# A nanobody against bacterial 7,8-dihydroneopterin aldolase

An aspartate near the end of a helix stood out on our target, bacterial 7,8-dihydroneopterin aldolase. In the starting model, arginines, an asparagine and a serine from the nanobody all gathered around it. Every structure and binding change here came from a computed assessment of each variant's interface, and none was measured.

The target sequence: MDKIRINNLKFFTKNGVLAEEKRLGQQVEIDLEMQLSLAEAGRTDDVTQTVNYAEVNELIAQRVNNHSYDLIEGLASAILDDISADYQEQLNKIIIKIRKYSVPMPGLFDNIEIEMEREV

The starting nanobody: EVQVVESGGGLVQPGGSLRLSCAASGFTSSYIVRNIAWYRQAPGNQHERVAIIYLGGGTYYRDSVKGRFTISRDNAKNTGYLQMNSLKSEDTAVYYCATRLRDFDGPSPSKEYWGQGTQVTVSS

Folding the sequences together gives this model.
Amino acid sequence: MDKIRINNLKFFTKNGVLAEEKRLGQQVEIDLEMQLSLAEAGRTDDVTQTVNYAEVNELIAQRVNNHSYDLIEGLASAILDDISADYQEQLNKIIIKIRKYSVPMPGLFDNIEIEMEREV
Amino acid sequence: EVQVVESGGGLVQPGGSLRLSCAASGFTSSYIVRNIAWYRQAPGNQHERVAIIYLGGGTYYRDSVKGRFTISRDNAKNTGYLQMNSLKSEDTAVYYCATRLRDFDGPSPSKEYWGQGTQVTVSS
């Protein structure tokens, strides 16, 4: 299955459960993989035969910037819902990764990353 | 209140043509029409999607209408069109327009809105 990957979208958000997380914000990074056939677009050189990833990027940015979530799982689920609804039939499967860097937990690590997927 | 209104149905002989229109209205400028799709339902059958057009211009057709039907959209008017050529008796059905709207200012996911349908009859 062919794939389009949008790698390492970077956002600064005011998500989280703690007041300081919401006030100060935090860096998140998002990877999106969209699985679809690219054969027809490649054969015809026709932009209408593939998914416009600039539109997908805008959809992700609007969700991230205009809404607040306590959990990055909630953000991921909302993004999957948005893309699944809007790109129905164009995609077979969507995989999202979200990385959160400012985690108020004991331990030494760079980030917490979740990975969620949706059959479309 | 969001409204989706189909028009352009009617009675036509085999081999004839019809052009269906689907107008979406009743929403503020924070909304965008993402997808416009045409479904049809003949008596005793389930709804089946005939064609869909995405905001970026991608189109998909049911195999039985490919090459005969063309879907298009006018984004400035929030209106979709289905040009139906070489009509066959098997195309007789009620045709429904479904539009997917997203409100960028609202918290809700996009929603699909349906019209009441327009009858297409292909008969000698």

Numbering ran sequentially along each chain, without an antibody scheme, making that aspartate Asp86. The binder's CDR1 and CDR3 loops met it directly, while CDR2 lay against the adjoining target stretch from Tyr87 to Gln90.

## Step 1: p.Gly56Arg

The opening swap, p.Gly56Arg in CDR2, was predicted to bind worse than the starting design. Glycine had only grazed the target's Thr48 and Glu55, and the arginine variant could not be placed reliably. Perhaps the loop needed glycine's small size or flexible backbone. The starting design remained the incumbent, our best so far.

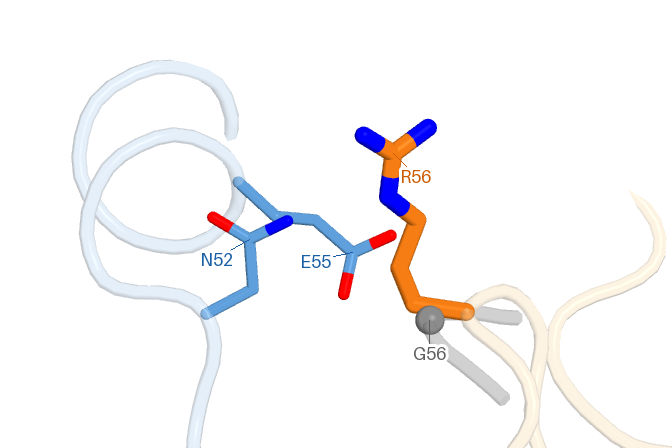
The p.Gly56Arg swap near target Asn52 and Glu55, with the old residue gray, the new one orange and the target's residues blue. Here and below, any dashes link polar atoms that lie close in one sampled model; the text goes by what most predictions agree on, which may be fewer bonds.

## Step 2: p.Arg100Ile

In CDR3, p.Arg100Ile ranked worse and was dropped. Arginine had rested against target Ala85 and hydrogen-bonded to its backbone. Isoleucine's shorter hydrocarbon side chain could offer no such bond, although without a trustworthy pose that explanation remained an inference.

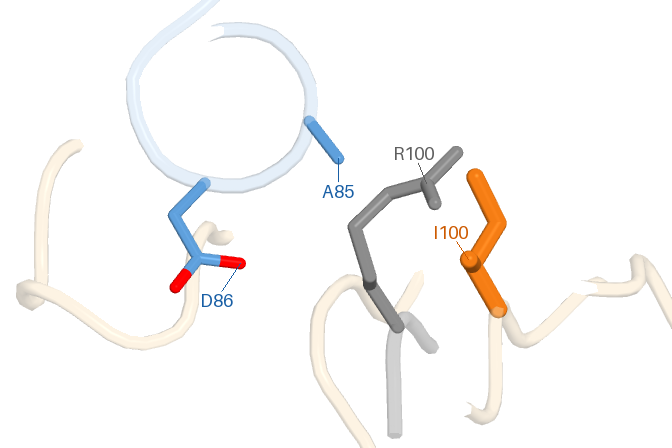
The p.Arg100Ile swap beside target Ala85 and Asp86.

## Step 3: p.Tyr54Arg and p.Arg102Met

Together, p.Tyr54Arg in CDR2 and p.Arg102Met in CDR3 were predicted to strengthen binding. Tyr54 had lain against target Tyr87, Gln88 and Gln90, with a hydrogen bond to the Gln88 backbone. Arg54 formed a salt bridge with target Glu55, packed against Asp86 and Tyr87, and hydrogen-bonded to Gln90 and the Asp86 backbone.

Arg102 had paired with target Asp82 and Asp86, but sat near the target's positive Arg63. Neutral Met102 instead leaned on Gln62 and Arg63. The whole pose shifted, and binder Arg34 gained a salt bridge to Asp82 while itself approaching Arg63. Better charge matching may have helped, but this step could not separate the swaps. Both entered the incumbent.

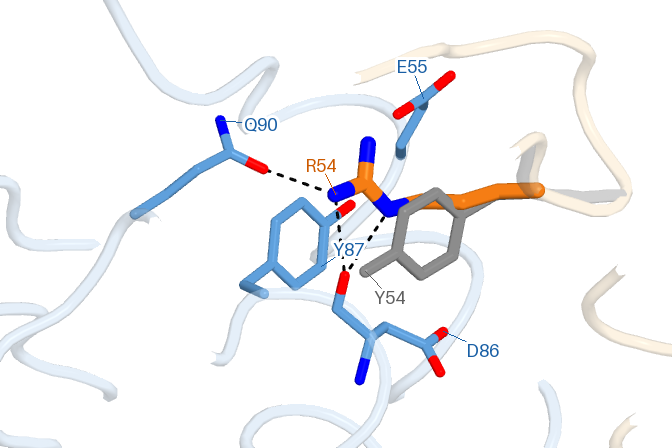
The p.Tyr54Arg swap with target Glu55, Asp86, Tyr87 and Gln90, the old binder laid onto the new pose.

## Step 4: p.Ser110Trp

The CDR3 swap p.Ser110Trp was expected to reduce affinity sharply. Serine had made only marginal contact with target Arg63 and Asp82, and the tryptophan variant gave no dependable pose. There may have been too little room for an indole ring, and Ser110 stayed.

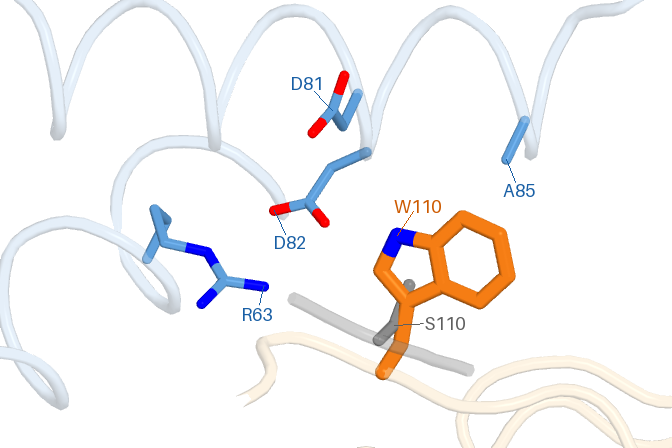
The p.Ser110Trp swap near target Arg63, Asp81, Asp82 and Ala85.

## Step 5: p.Gly58Asn and p.Tyr60Phe

With p.Gly58Asn and p.Tyr60Phe, both in CDR2, the design ranked worse. The Gly58 backbone had hydrogen-bonded to target Glu55, while Tyr60 had covered target Glu89 and Gln90. The new arrangement was uncertain, so the added amide, the missing hydroxyl or both could have been responsible. Neither swap was kept.

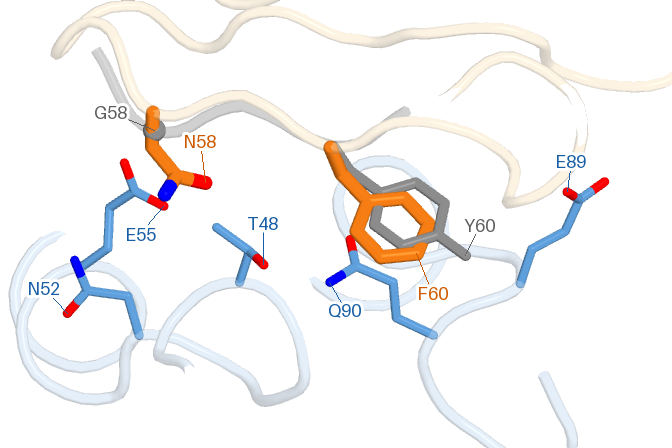
The p.Gly58Asn and p.Tyr60Phe swaps with target Thr48, Asn52, Glu55, Glu89 and Gln90.

## Step 6: p.Arg100Ser

Back in CDR3, p.Arg100Ser was predicted to weaken binding greatly and was discarded. Arg100 had lost its hydrogen bond in step 3 but still lay against target Ala85. Serine, like isoleucine, left the complex without a reliable pose, suggesting that arginine's reach or charge mattered beyond that bond.

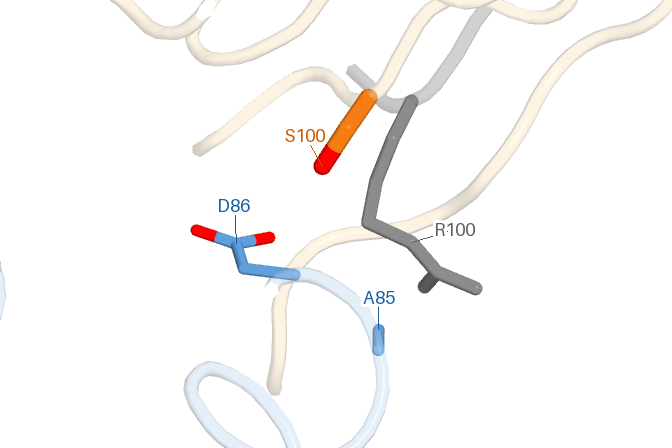
The p.Arg100Ser swap beside target Ala85 and Asp86.

## Step 7: p.Asn35Tyr

In CDR1, p.Asn35Tyr was expected to enhance affinity. Asparagine had hydrogen-bonded to target Asp86, whereas tyrosine spread across both Ala85 and Asp86. Its broad ring plausibly fitted this helix end more closely.

Elsewhere, binder Arg34 settled against target Leu59, binder Tyr60 hydrogen-bonded to the Glu89 backbone, and the backbone of binder Asp103 bonded to Gln62. Losses included binder Arg49's salt bridge to Glu89. Tyr35 joined the incumbent.

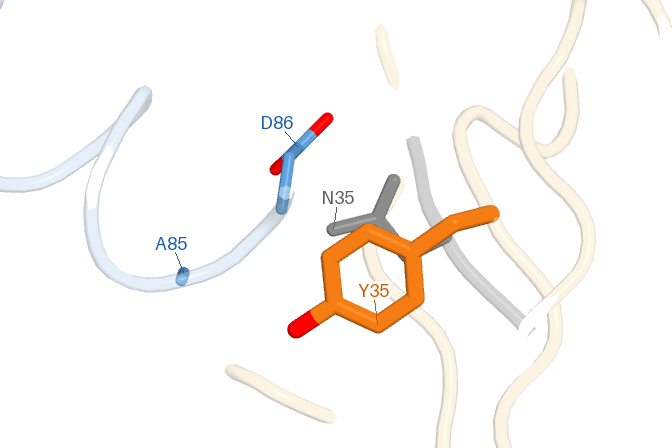
The p.Asn35Tyr swap beside target Ala85 and Asp86.

## Step 8: p.Arg34Phe and p.Gly106Ser

The pair p.Arg34Phe in CDR1 and p.Gly106Ser in CDR3 ranked far worse. Arg34 had formed salt bridges with target Asp82 and Asp86, and the Gly106 backbone had hydrogen-bonded to target Gln62. No convincing pose emerged. Phenylalanine could not replace the charge, and serine may have constrained the loop, but their effects were inseparable. The incumbent stood.

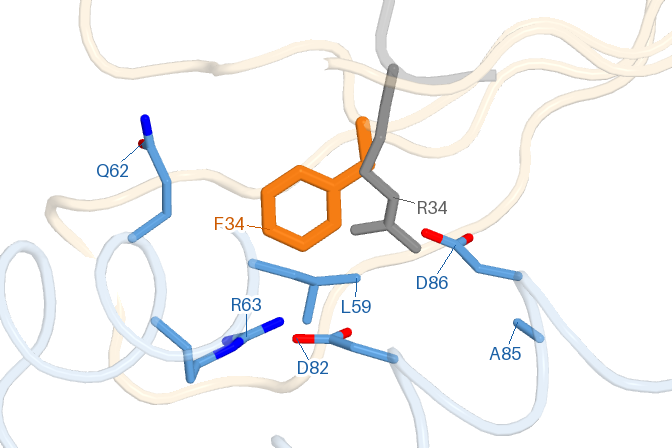
The p.Arg34Phe swap among target Leu59, Gln62, Arg63, Asp82, Ala85 and Asp86.

## Step 9: p.Tyr35Ile

The p.Tyr35Ile variant was predicted to bind much worse. Isoleucine still touched target Asp86 but no longer reached Ala85, and binder Asp103, Gly106 and Ser108 lost their hydrogen bonds to target Gln62. A branched hydrocarbon apparently could not stand in for the ring, so tyrosine was retained.

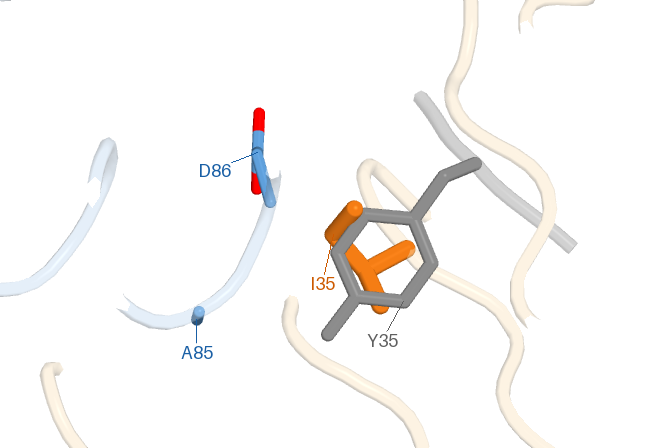
The p.Tyr35Ile swap beside target Ala85 and Asp86.

## Step 10: p.Gly58Ser

In CDR2, p.Gly58Ser ranked better. Serine preserved glycine's backbone hydrogen bond to target Glu55 and added another through its hydroxyl, a small donor that seemed well suited to the carboxylate. Binder Pro107 also met target His67, while binder Gly106 lost its bond to Gln62. Ser58 was carried forward.

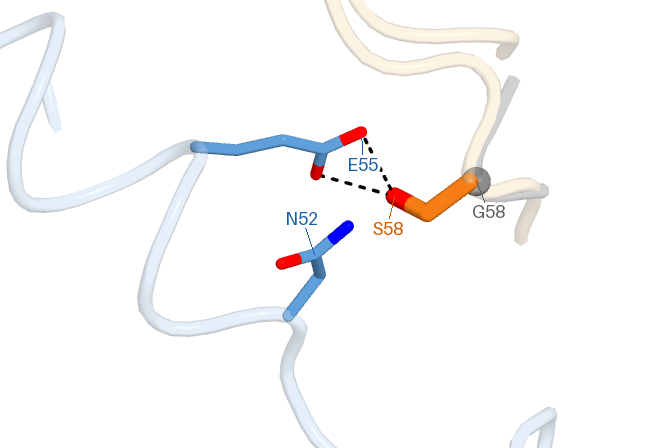
The p.Gly58Ser swap near target Asn52 and Glu55.

## Step 11: p.Arg54Tyr

Restoring the original residue with p.Arg54Tyr was expected to reduce affinity substantially. Arginine had packed against target Asp86 and Tyr87 and hydrogen-bonded to Gln90 and the Asp86 backbone, whereas the tyrosine variant had no credible placement. Because binder Met102 was unchanged, this showed that Arg54 itself mattered to the prediction in this background. It stayed.

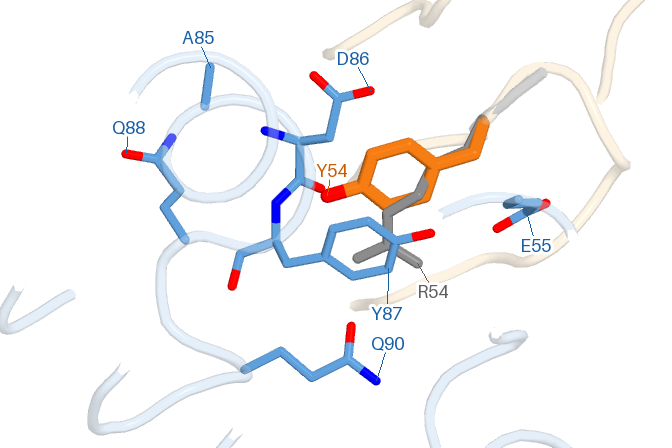
The p.Arg54Tyr variant laid onto the earlier design's pose, with target Glu55, Ala85, Asp86, Tyr87, Gln88 and Gln90.

## Step 12: p.Arg54Val

At the same position, p.Arg54Val ranked far worse and was set aside. Valine retained only the packing against target Tyr87, and the backbone of binder Gly56 lost its bond to target Glu55. The site appeared to need arginine's long reach and its charged, hydrogen-bonding tip.

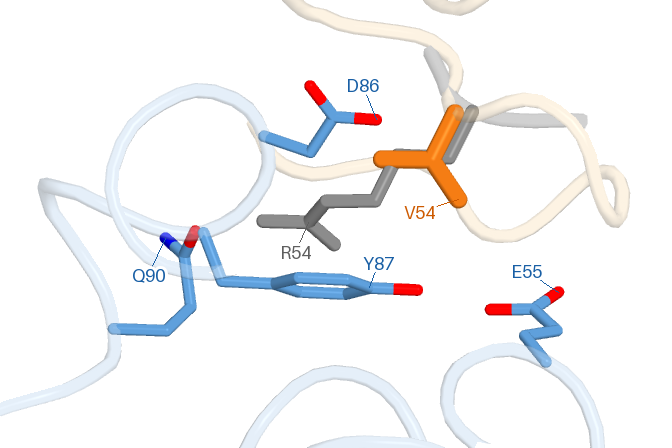
The p.Arg54Val swap with target Glu55, Asp86, Tyr87 and Gln90.

## Step 13: p.Ser58Arg

Next came p.Ser58Arg, which was predicted to weaken binding markedly. Serine had held target Glu55 through both backbone and side chain, while arginine yielded no reliable pose. Although its charge complemented glutamate, its bulk probably did not suit such close quarters. The incumbent kept serine.

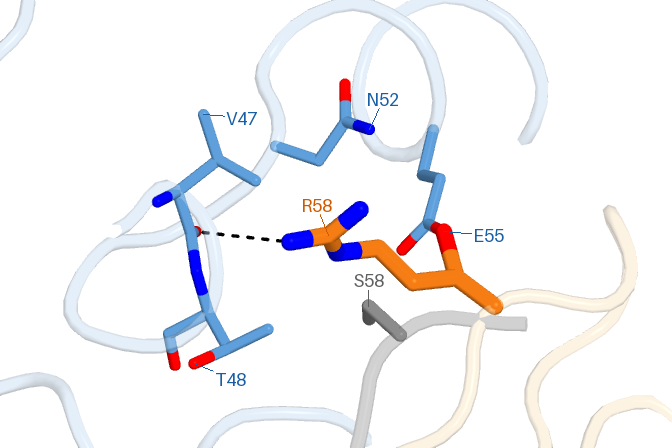
The p.Ser58Arg swap near target Val47, Thr48, Asn52 and Glu55.

## Step 14: p.Leu55Arg

With p.Leu55Arg in CDR2, the nanobody was predicted to bind better. Leucine had merely brushed target Glu55 and Glu58. Arginine lay along Glu58 and formed a salt bridge with it, and binder Phe104 gained contact with target Gln62. Giving that acid a positive partner likely explained the gain, and this variant became the incumbent.

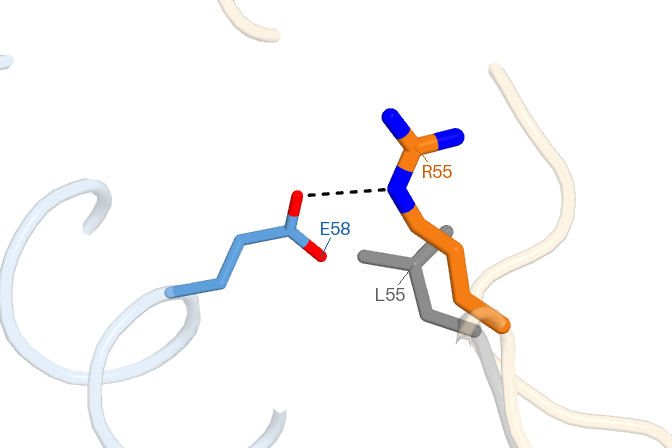
The p.Leu55Arg swap beside target Glu58.

## Step 15: p.Asp105Glu

The CDR3 swap p.Asp105Glu ranked about the same. Both acids only skimmed target Asn66, so an extra methylene with the same charge apparently changed little. Asp105 remained.

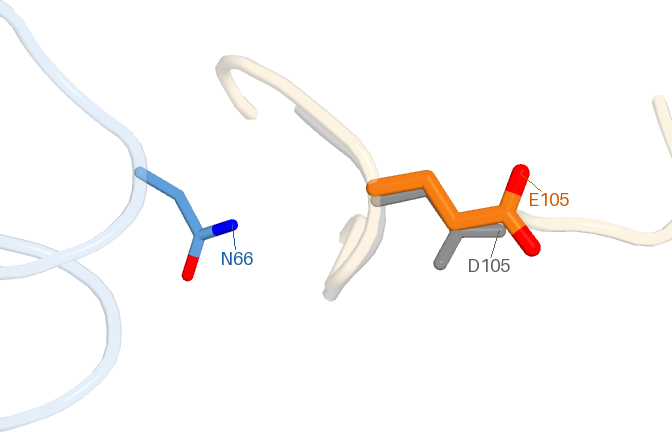
The p.Asp105Glu swap beside target Asn66.

## Step 16: p.Tyr35Asn

The reversion p.Tyr35Asn was predicted to bind far worse. Asparagine recovered its hydrogen bond to target Asp86 but gave up the ring's packing against Ala85 and Asp86. Binder Arg54 and Arg55 also stopped packing against target Glu55 and Glu58, respectively. Tyrosine seemed to help seat the wider interface, and it stayed.

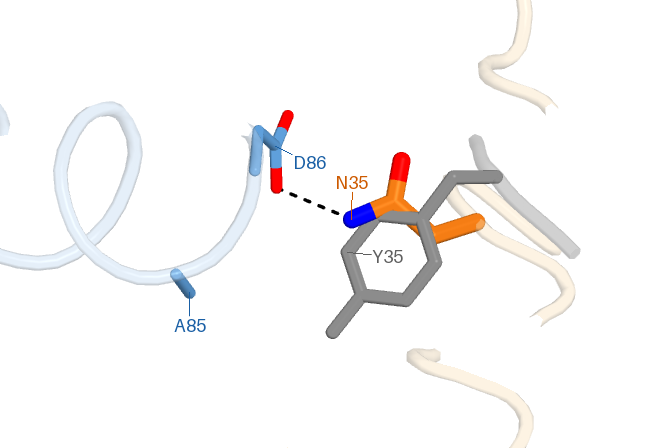
The p.Tyr35Asn swap beside target Ala85 and Asp86.

## Step 17: p.Arg54Tyr

Tried again, now beside binder Arg55, p.Arg54Tyr ranked far worse. Arg54 had lain against target Glu55 and Tyr87 while bonding to Gln90 and the Asp86 backbone. Tyrosine again left the pose unresolved, suggesting that a neighbouring positive charge could not replace those contacts. The incumbent was unchanged.

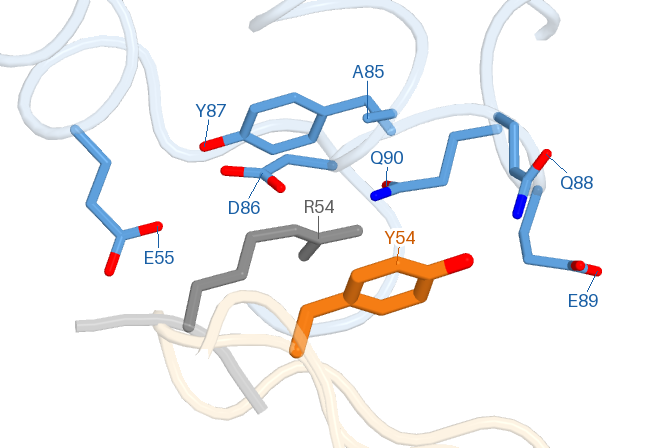
The p.Arg54Tyr swap with target Glu55, Ala85, Asp86, Tyr87, Gln88, Glu89 and Gln90.

## The final design

The best design overall was the incumbent from step 14, carrying p.Asn35Tyr, p.Tyr54Arg, p.Leu55Arg, p.Gly58Ser and p.Arg102Met. It ranked far better than the start, and its interface was predicted with confidence.

Its sequence: EVQVVESGGGLVQPGGSLRLSCAASGFTSSYIVRYIAWYRQAPGNQHERVAIIRRGGSTYYRDSVKGRFTISRDNAKNTGYLQMNSLKSEDTAVYYCATRLMDFDGPSPSKEYWGQGTQVTVSS

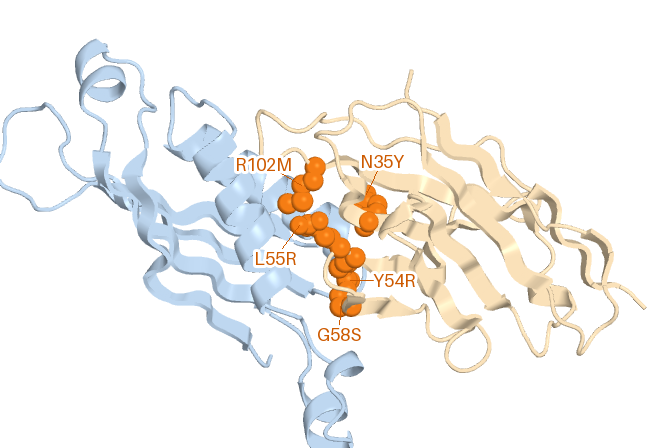
The whole final complex, with the target pale blue, the binder pale orange and side chains differing from the start as orange spheres.

## What this target wanted from a binder

The predictions favored positive side chains positioned around the target's acids. Binder Arg54 reached Asp86's backbone and lay against Glu55, and binder Arg55 paired with Glu58. Binder Arg34 bridged to Asp82 and Asp86, though it was never changed alone. They also favored a tyrosine ring at binder position 35 over Ala85 and Asp86, a long arginine at 100 against Ala85, and a small hydrogen-bond donor, serine, at 58.

Around that core, binder Tyr60 and nearby framework residues held the target's Gln88 to Gln90 loop, while CDR3 met target Gln62, Asn66 and His67. The separate contribution of binder Met102 remained unknown.

The predictions argued against adding arginine indiscriminately, since it fared worse at binder positions 56 and 58 despite the nearby glutamate. They also disfavored tryptophan at 110, smaller side chains at 35 and 100, and tyrosine or valine at 54. On this acidic surface, positive charge seemed to help where the side chain had both the room and the reach to meet a partner.